The target is the DUF4440 domain-containing protein from Oesophagostomum dentatum, and the binder is a nanobody.

Target sequence: MSPSEEAKTVIKPLFDDYTKHMKDHELDKAAEHLDPNFVAVRVGKKAIFGREQLKKEFEESIEEYGKATSSEVTEEEYVMVGDFAVVKGHFEATSEKKGVVKGKFTQIWRKHGDTYLLLHDEVDLA

Starting nanobody sequence: DVQLVESGGGLVQPGGSLRLSCAASESIVDILMIAWYRQGPGEQRELVAVILRSDITSYADSVKGRFTISRDNAKNMVYLLMSNLRPEDTAVYYCNRGLEGPWGQGTQVTVSS

Folding the sequences together gives this model.
């Protein structure tokens, strides 16, 4: 199994679970995936720190864009770098208020014992 | 693309110190991750140290307590300070963004016994 395949095996379940909880507005459950030093970045706009700011930012995003009615992630790349696992990809979502929203994302997950927590979540909207 | 160029290698006695430099062709302020790797004769390349844009670091067990990775955004440099060097640290050292890009030529570190 290649290093990229190993990284995917480890991170994809966590990535999918985190993403599902965010999509379903289960923010407390999504927050269980967050590293204590978690940062989310909207490229060229803002950075937010920690669970409480993430929840606030997500609620503001829903107010602006509405809920996503569909979403797709493509061109995923997974890489292990020491205690970090990195996921990059493209996304496309259909929002209730703004139509199609596209972009690229980069996540860094950090090892904590036998699991990984999300340390960095960066989005660059098209 | 950001080009990363290694320098600072050389011959050193056991117990000695060296500082390797990783010079970037562009600003490193927004580079998420820079890592040092090394490859000894006939060996696979192995991770040595990682520094994130947030200055969070990680080290291979074999170098913990002896090596320090740091960055200087104003100079577009990442450094690897190697202390208490041992013959087994002899290798070509490379810096890379961890996810992308071709490997450079590296810089040779030789610790003479």
């Amino acid at each position: 199994m290649s290093p990229s395949e190993e990284a995917k095996t480890v991170i994809k379940p966590l990535f999918d679970d985190y993403t599902k909880h965010m999509k379903d507005h289960e923010l407390d459950k999504a927050a269980e995936h967050l590293d204590p030093n978690f940062v989310a970045v909207r490229v060229g706009k803002k950075a937010i720190f920690g669970r409480e700011q993430l929840k606030k930012e997500f609620e503001e995003s829903i107010e602006e864009y509405g809920k996503a009615t569909s979403s797709e992630v493509t061109e995923e790349e997974y890489v292990m770098v020491g205690d970090f696992a990195v996921v990059k990809g493209h996304f496309e979502a259909t929002s209730e208020k703004k139509g199609v929203v596209k972009g690229k994302f980069t996540q860094i997950w950090r090892k904590h014992g036998d699991t990984y927590l999300l340390l960095h979540d960066e989005v660059d909207l098209a | 693309d950001v080009q990363l160029v290694e320098s600072g290698g050389g011959l050193v006695q056991p117990g000695g110190s060296l500082r390797l430099s990783c010079a970037a062709s562009e600003s490193i302020v927004d580079i998420l991750m820079i890592a040092w790797y090394r490859q000894g004769p006939g060996e696979q390349r192995e991770l040595v140290a990682v520094i994130l844009r947030s200055d969070i670091t990680s080290y291979a067990d074999s170098v913990k307590g002896r090596f320090t990775i740091s960055r200087d955004n104003a100079k577009n440099m990442v450094y690897l300070l190697m202390s208490n060097l041992r013959p087994e640290d002899t290798a070509v050292y490379y810096c890379n963004r961890g996810l992308e890009g071709p490997w450079g030529q590296g810089t040779q570190v030789t610790v003479s016994s």

All structures and binding outcomes described here are computational estimates drawn from predicted interfaces; none has been measured.

The first mutant carries a single change, I56T. Residue 56, counted sequentially along the binder chain as shown, lies in CDR2, where the isoleucine packs against F84 and L119 of the target. Modeling suggests that, upon I56T, the binder loses much of its affinity for the target. The predicted complex no longer settles into a reliable arrangement, so no contacts can be read for T56. Threonine is smaller and more polar than isoleucine, and probably suits this greasy patch less well. The starting design remains the incumbent.

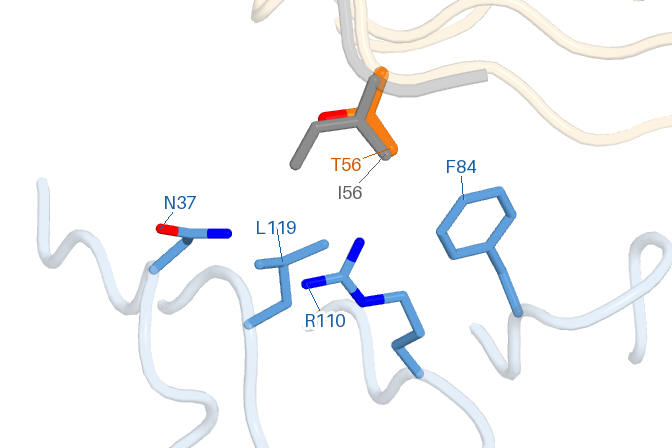
Close-up of I56T, with the old side chain in gray, the new one in orange and target residues N37, F84, R110 and L119 in blue. These views use one predicted model apiece and draw its polar contacts as dashes; a bond that most other predictions lack is treated as absent in the text.

The next mutant, R53S, also alters CDR2 of the starting design. The arginine forms a salt bridge with the target's E122. The R53S variant's engagement with the target likely intensifies, by a plain margin, and S53 is carried forward. The serine makes no steady contact with the target. Losing a salt bridge would ordinarily be expected to cost affinity, so the contacts do not explain this predicted gain.

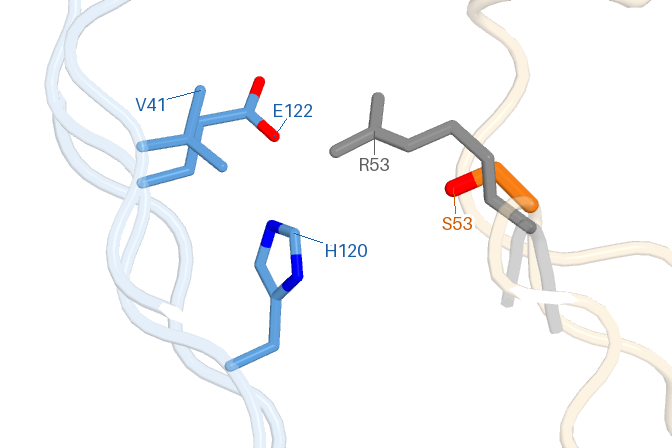
Close-up of R53S, with target residues V41, H120 and E122.

L32P is then introduced into the new incumbent. L32, in CDR1, packs against T106, I108 and H120 of the target. A quick computational pass on L32P suggests that it hurts binding badly. The model offers no dependable placement for P32, and the change is dropped. Proline is smaller than leucine and restricts the backbone, either of which may disturb the loop here.

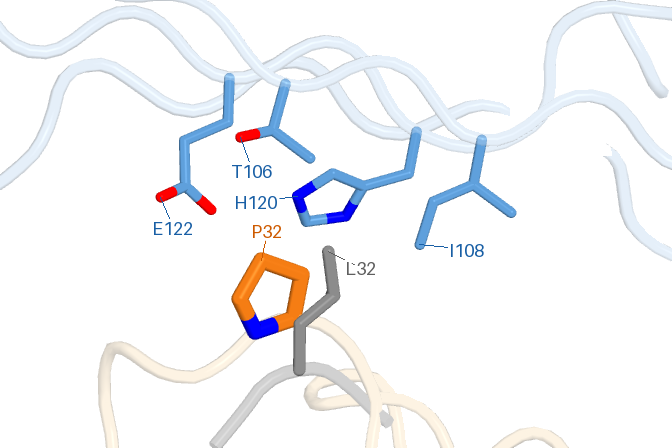
Close-up of L32P, with target residues T106, I108, H120 and E122.

The following mutant combines I31E/L32P/M33I/L99K. In the incumbent, I31 has no steady target contact, L32 packs as before, M33 lies against V81 and F84, and L99, in CDR3, only grazes V79. Predicted binding to the target is what is examined for this variant, and the result is a plain gain over the running best. All four changes are kept. P32 now packs against the target's V86, T106 and I108, while I33 reaches V81, F84 and V86. K99 lightly touches E77, a pairing of opposite charges that may help. E31 still makes no steady contact. Elsewhere, the binder's E100 comes to rest on P3, S58 loses its hydrogen bond to D83, and D30 sits near E122, which has the same charge. Proline at 32 is thus tolerated in this company although it fails alone, but the gain cannot be assigned to any one change.

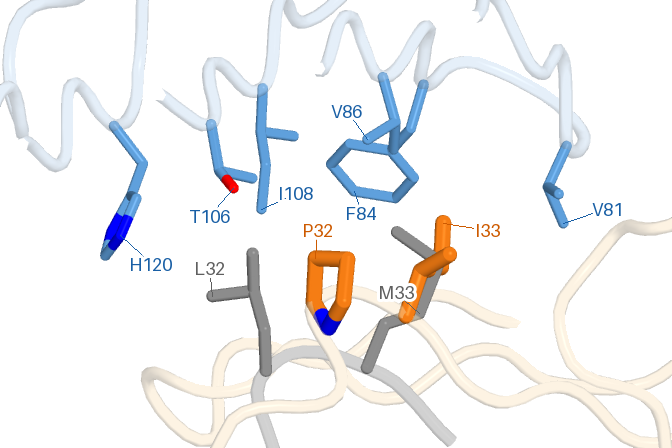
Close-up of L32P and M33I, with target residues V81, F84, V86, T106, I108 and H120.

E100D shortens an acidic side chain in CDR3 of this new incumbent, where E100 packs against S2 and P3 of the target. With E100D on the binder, predicted binding is up against the running best, again plainly, and D100 is retained. The aspartate keeps the negative charge but makes only a light contact with P3. Since the visible contacts shrink, they do not account for the improvement.

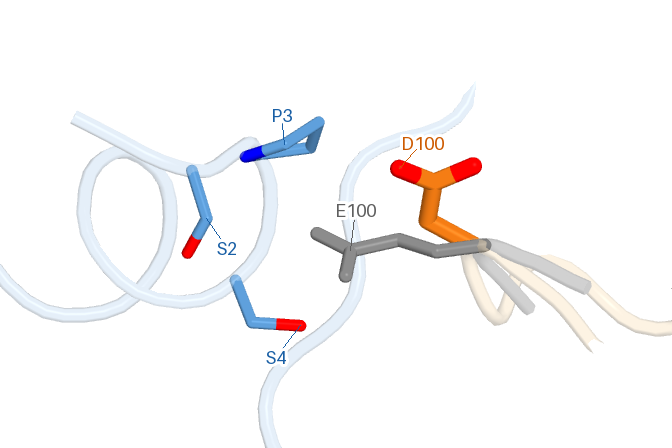
Close-up of E100D, with target residues S2, P3 and S4.

I33F places an aromatic ring in CDR1, where I33 packs on the target's V81, F84 and V86. Modeling suggests that, upon I33F, the binder loses a great deal of affinity for the target. F33 has no trustworthy position in the model. Its larger, flat side chain may not fit the space that isoleucine occupies. The incumbent stands.

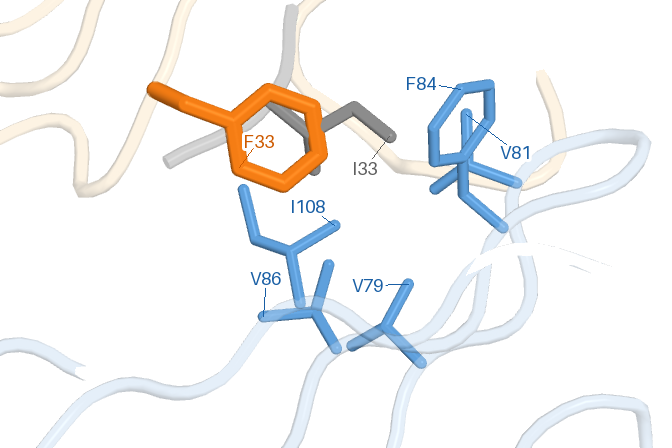
Close-up of I33F, with target residues V79, V81, F84, V86 and I108.

The same change returns in the mutant I33F/V50Y/G98F. Besides I33, this replaces V50 in CDR2, which packs on V81 and F84, and G98 in CDR3, which lightly touches V79, M80 and V81. The variant's engagement with the target likely fades sharply, and none of the three new residues can be placed with confidence. I33F alone already carries a large predicted loss, so this mutant says little about V50Y or G98F. The incumbent is unchanged.

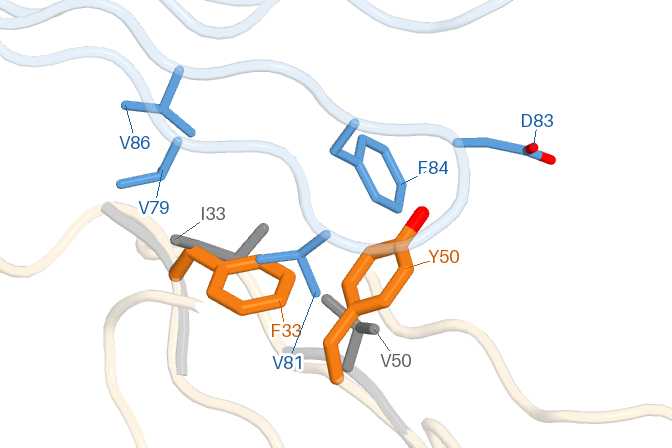
Close-up of I33F and V50Y, the variant laid onto the earlier design's pose, with target residues V79, V81, D83, F84 and V86.

I33W tests the largest aromatic side chain at the same position, against the same V81, F84 and V86. A quick computational pass on I33W indicates a severe loss of binding. No reliable contacts emerge for W33, and the change is not kept. As with phenylalanine, excess bulk is a likely reason.

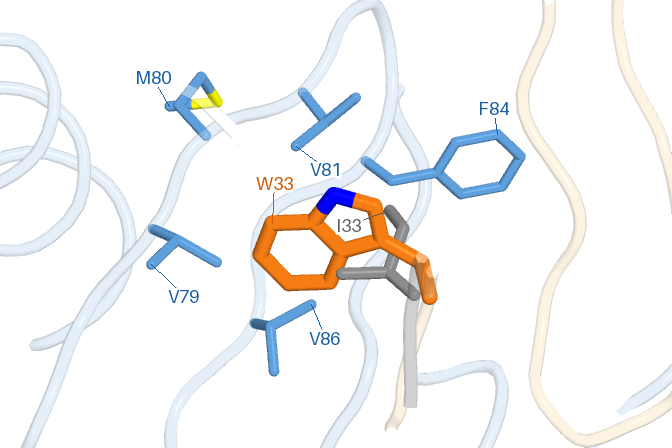
Close-up of I33W, the variant laid onto the earlier design's pose, with target residues V79, M80, V81, F84 and V86.

The mutant P32A/I33L/I56F spans two loops. P32 packs against V86, K88, T106 and I108 of the target, I33 against V81, F84 and V86, and I56 against L119. Predicted binding is what is examined for this variant, and the result is a large loss relative to the running best, which therefore stays in place. The predicted complex is too uncertain to assign new contacts. All three replacements are nonpolar, so loss of greasy character is not an obvious explanation, and the individual effects remain unresolved.

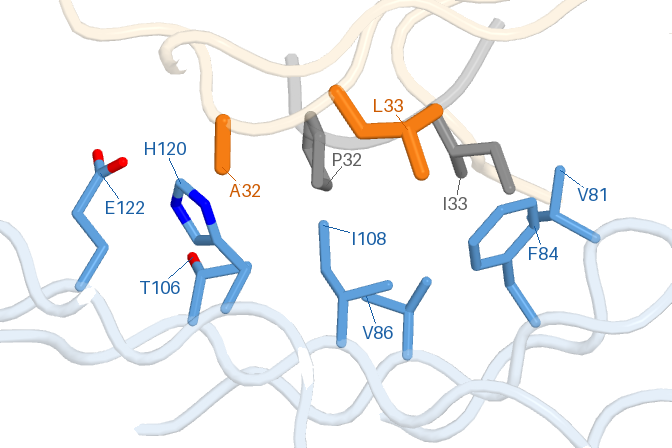
Close-up of P32A and I33L, with target residues V81, F84, V86, T106, I108, H120 and E122.

I33K/L52M/I56L/S58M is a broader replacement. I33 and I56 make the contacts just described, L52 packs on F84 and I108, and S58 packs on F84; the last three belong to CDR2. With these changes on the binder, predicted binding is far down against the running best, and all four are discarded. None of the new side chains has a dependable position. K33 would put a positive charge among V81, F84 and V86, an unfavorable prospect, but the mutant does not isolate its share of the loss.

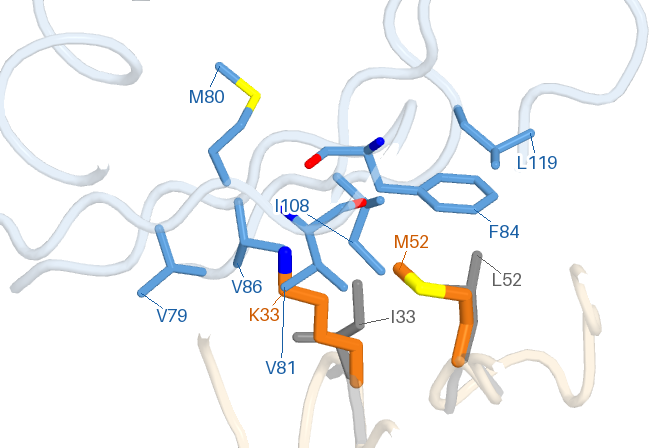
Close-up of I33K and L52M, the variant laid onto the earlier design's pose, with target residues V79, M80, V81, F84, V86, I108 and L119.

In D30H/L52I/G98V, the first change removes the acidic D30 from beside the target's E122. L52 packs on F84 and I108, and G98 lightly touches V79, M80 and V81. Modeling suggests that, upon these changes, the binder loses much of its affinity for the target, and the incumbent survives. Yet contacts are gained: I52 adds L119, and V98 packs on V79, V81 and V86, while H30 grazes E122. Against this, P32 loses V86 and I108. That may contribute to the loss, though the changes cannot be separated here.

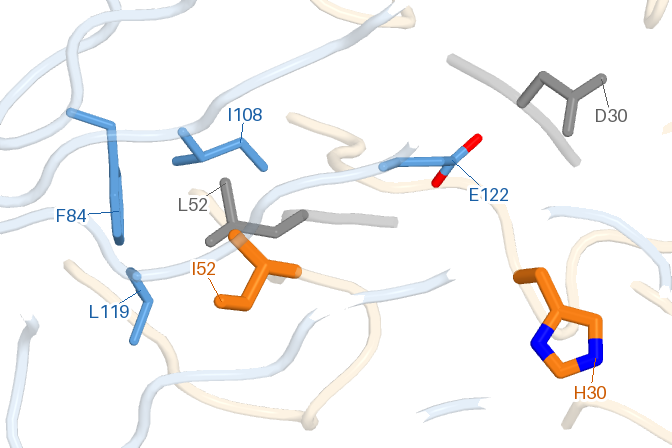
Close-up of L52I and D30H, with target residues F84, I108, L119 and E122.

L52I alone isolates one part of that mutant. L52 again starts on F84 and I108. The L52I variant's engagement with the target likely fades, plainly but less severely than in the triple mutant. I52 keeps both contacts and adds L119, so the contact pattern does not explain the decline. Leucine stays at 52.

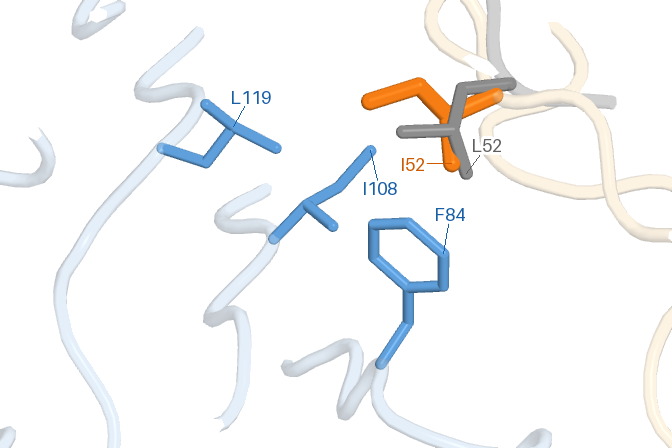
Close-up of L52I, with target residues F84, I108 and L119.

G98I gives CDR3 a branched, greasy side chain where G98 has only light contact with V79, M80 and V81. A quick computational pass on G98I suggests serious harm to binding. The model finds no reliable arrangement for I98. Glycine has no side chain beyond a hydrogen, so the added bulk may crowd this spot. The glycine is retained.

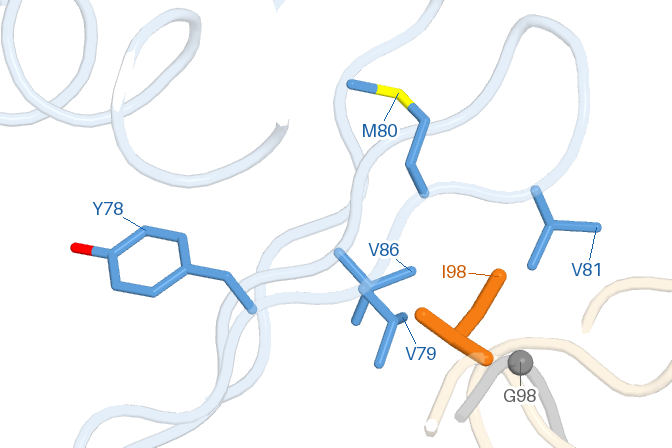
Close-up of G98I, the variant laid onto the earlier design's pose, with target residues Y78, V79, M80, V81 and V86.

L52F returns to CDR2, with L52 still resting on F84 and I108. Predicted binding is what is examined for the L52F variant, and the result is a large loss relative to the running best. F52 cannot be placed confidently. The ring is nonpolar but bulkier than leucine, and poor accommodation is a plausible cause. The incumbent is kept.

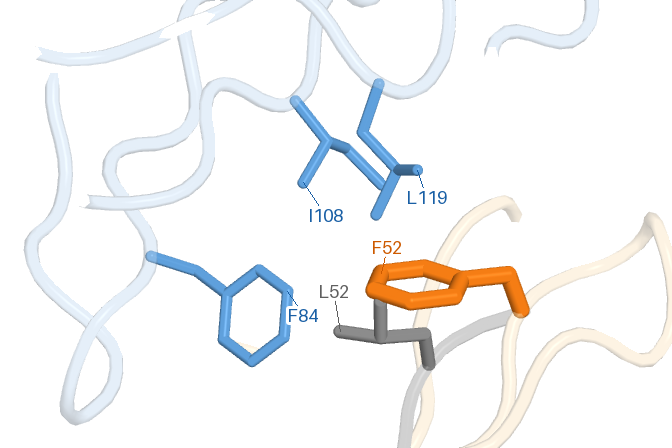
Close-up of L52F, with target residues F84, I108 and L119.

The mutant P32L/I33M/K99L restores the starting residues at three positions. In the incumbent, P32 contacts V86, K88, T106 and I108, I33 contacts V81, F84 and V86, and K99 forms a salt bridge with E77. With all three changes on the binder, predicted binding is far down against the running best, and none is carried forward. The binder shifts on the target: L32 packs on T106, I108 and H120, M33 on V81 and F84, and L99 on V86. S58 regains its hydrogen bond to D83, but V50 no longer packs on V81. Loss of the K99 charge pairing may contribute, without being shown to be the cause.

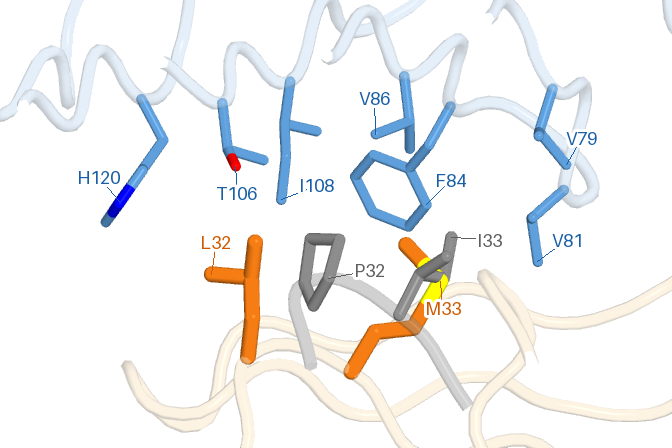
Close-up of P32L and I33M, with target residues V79, V81, F84, V86, T106, I108 and H120.

V50P changes a CDR2 residue that packs on V81 and F84. Modeling suggests that, upon V50P, the binder retains its affinity for the target. P50 preserves both contacts, which probably explains the near-parity, although S58 no longer packs on F84. With no predicted advantage, the proline is not adopted.

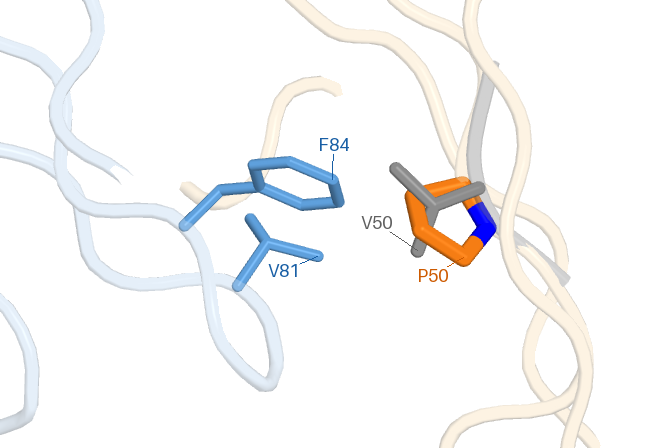
Close-up of V50P, with target residues V81 and F84.

The mutant D30S/T57K/R97I alters one residue in each CDR. D30 lies near the like-charged E122, whereas T57 and R97 have no steady target contact. The variant's engagement with the target likely intensifies, by a plain margin, and all three changes are adopted. S30 only grazes E122, K57 remains without steady contact, and I97 lightly touches K88. P32 gains H120 and E122 but gives up V86 and I108; I33 gains I108, and S58 loses F84. Relief of the repulsion between D30 and E122 may help, but the three effects are not separated.

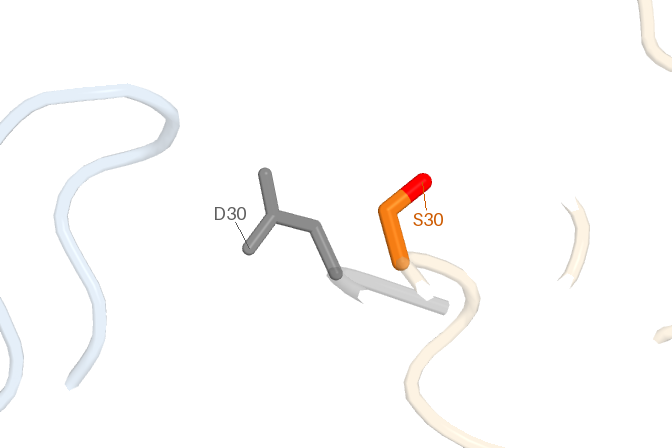
Close-up of D30S, the old binder laid onto the new pose, with no target residue close enough to be drawn.

This last mutant is the overall best, with a large predicted improvement over the starting design. It carries D30S/I31E/L32P/M33I/R53S/T57K/R97I/L99K/E100D.

Final nanobody sequence: DVQLVESGGGLVQPGGSLRLSCAASESIVSEPIIAWYRQGPGEQRELVAVILSSDIKSYADSVKGRFTISRDNAKNMVYLLMSNLRPEDTAVYYCNIGKDGPWGQGTQVTVSS

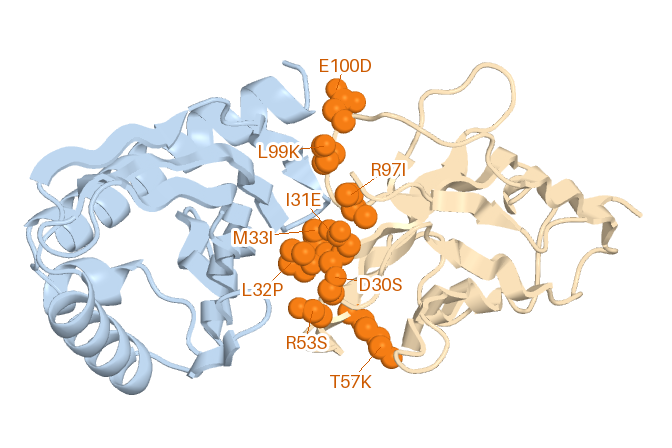
The whole final complex, with the target in pale blue, the binder in pale orange and the side chains that differ from the start as orange spheres.

Taken together, the predictions favor a binder that presents compact, nonpolar side chains to the target's strand surface around V81, F84, V86, I108 and L119. Binder positions 33, 50, 52 and 56 carry most of this contact, with L47 adding to it on V81, though L47 is never varied. Isoleucine is favored at 33, where phenylalanine and tryptophan each fail alone. At 52, leucine is preferred to isoleucine and, more strongly, to phenylalanine. Isoleucine at 56 is clearly favored over threonine, while position 50 accepts valine or proline about equally. Glycine is the safer choice at 98, since isoleucine there is predicted to be very costly. Proline at 32 depends on its surroundings, failing alone but succeeding alongside other changes. Near the target's acidic residues the guidance is less certain. Lysine at 99 can pair with E77, though in the final model it rests on K88 instead, and its benefit is never isolated. An acidic residue at 30 faces E122 and is probably best avoided, yet serine at 53 is favored over an arginine that pairs with that same glutamate. A visible contact, even a salt bridge, is therefore no guarantee of a better prediction.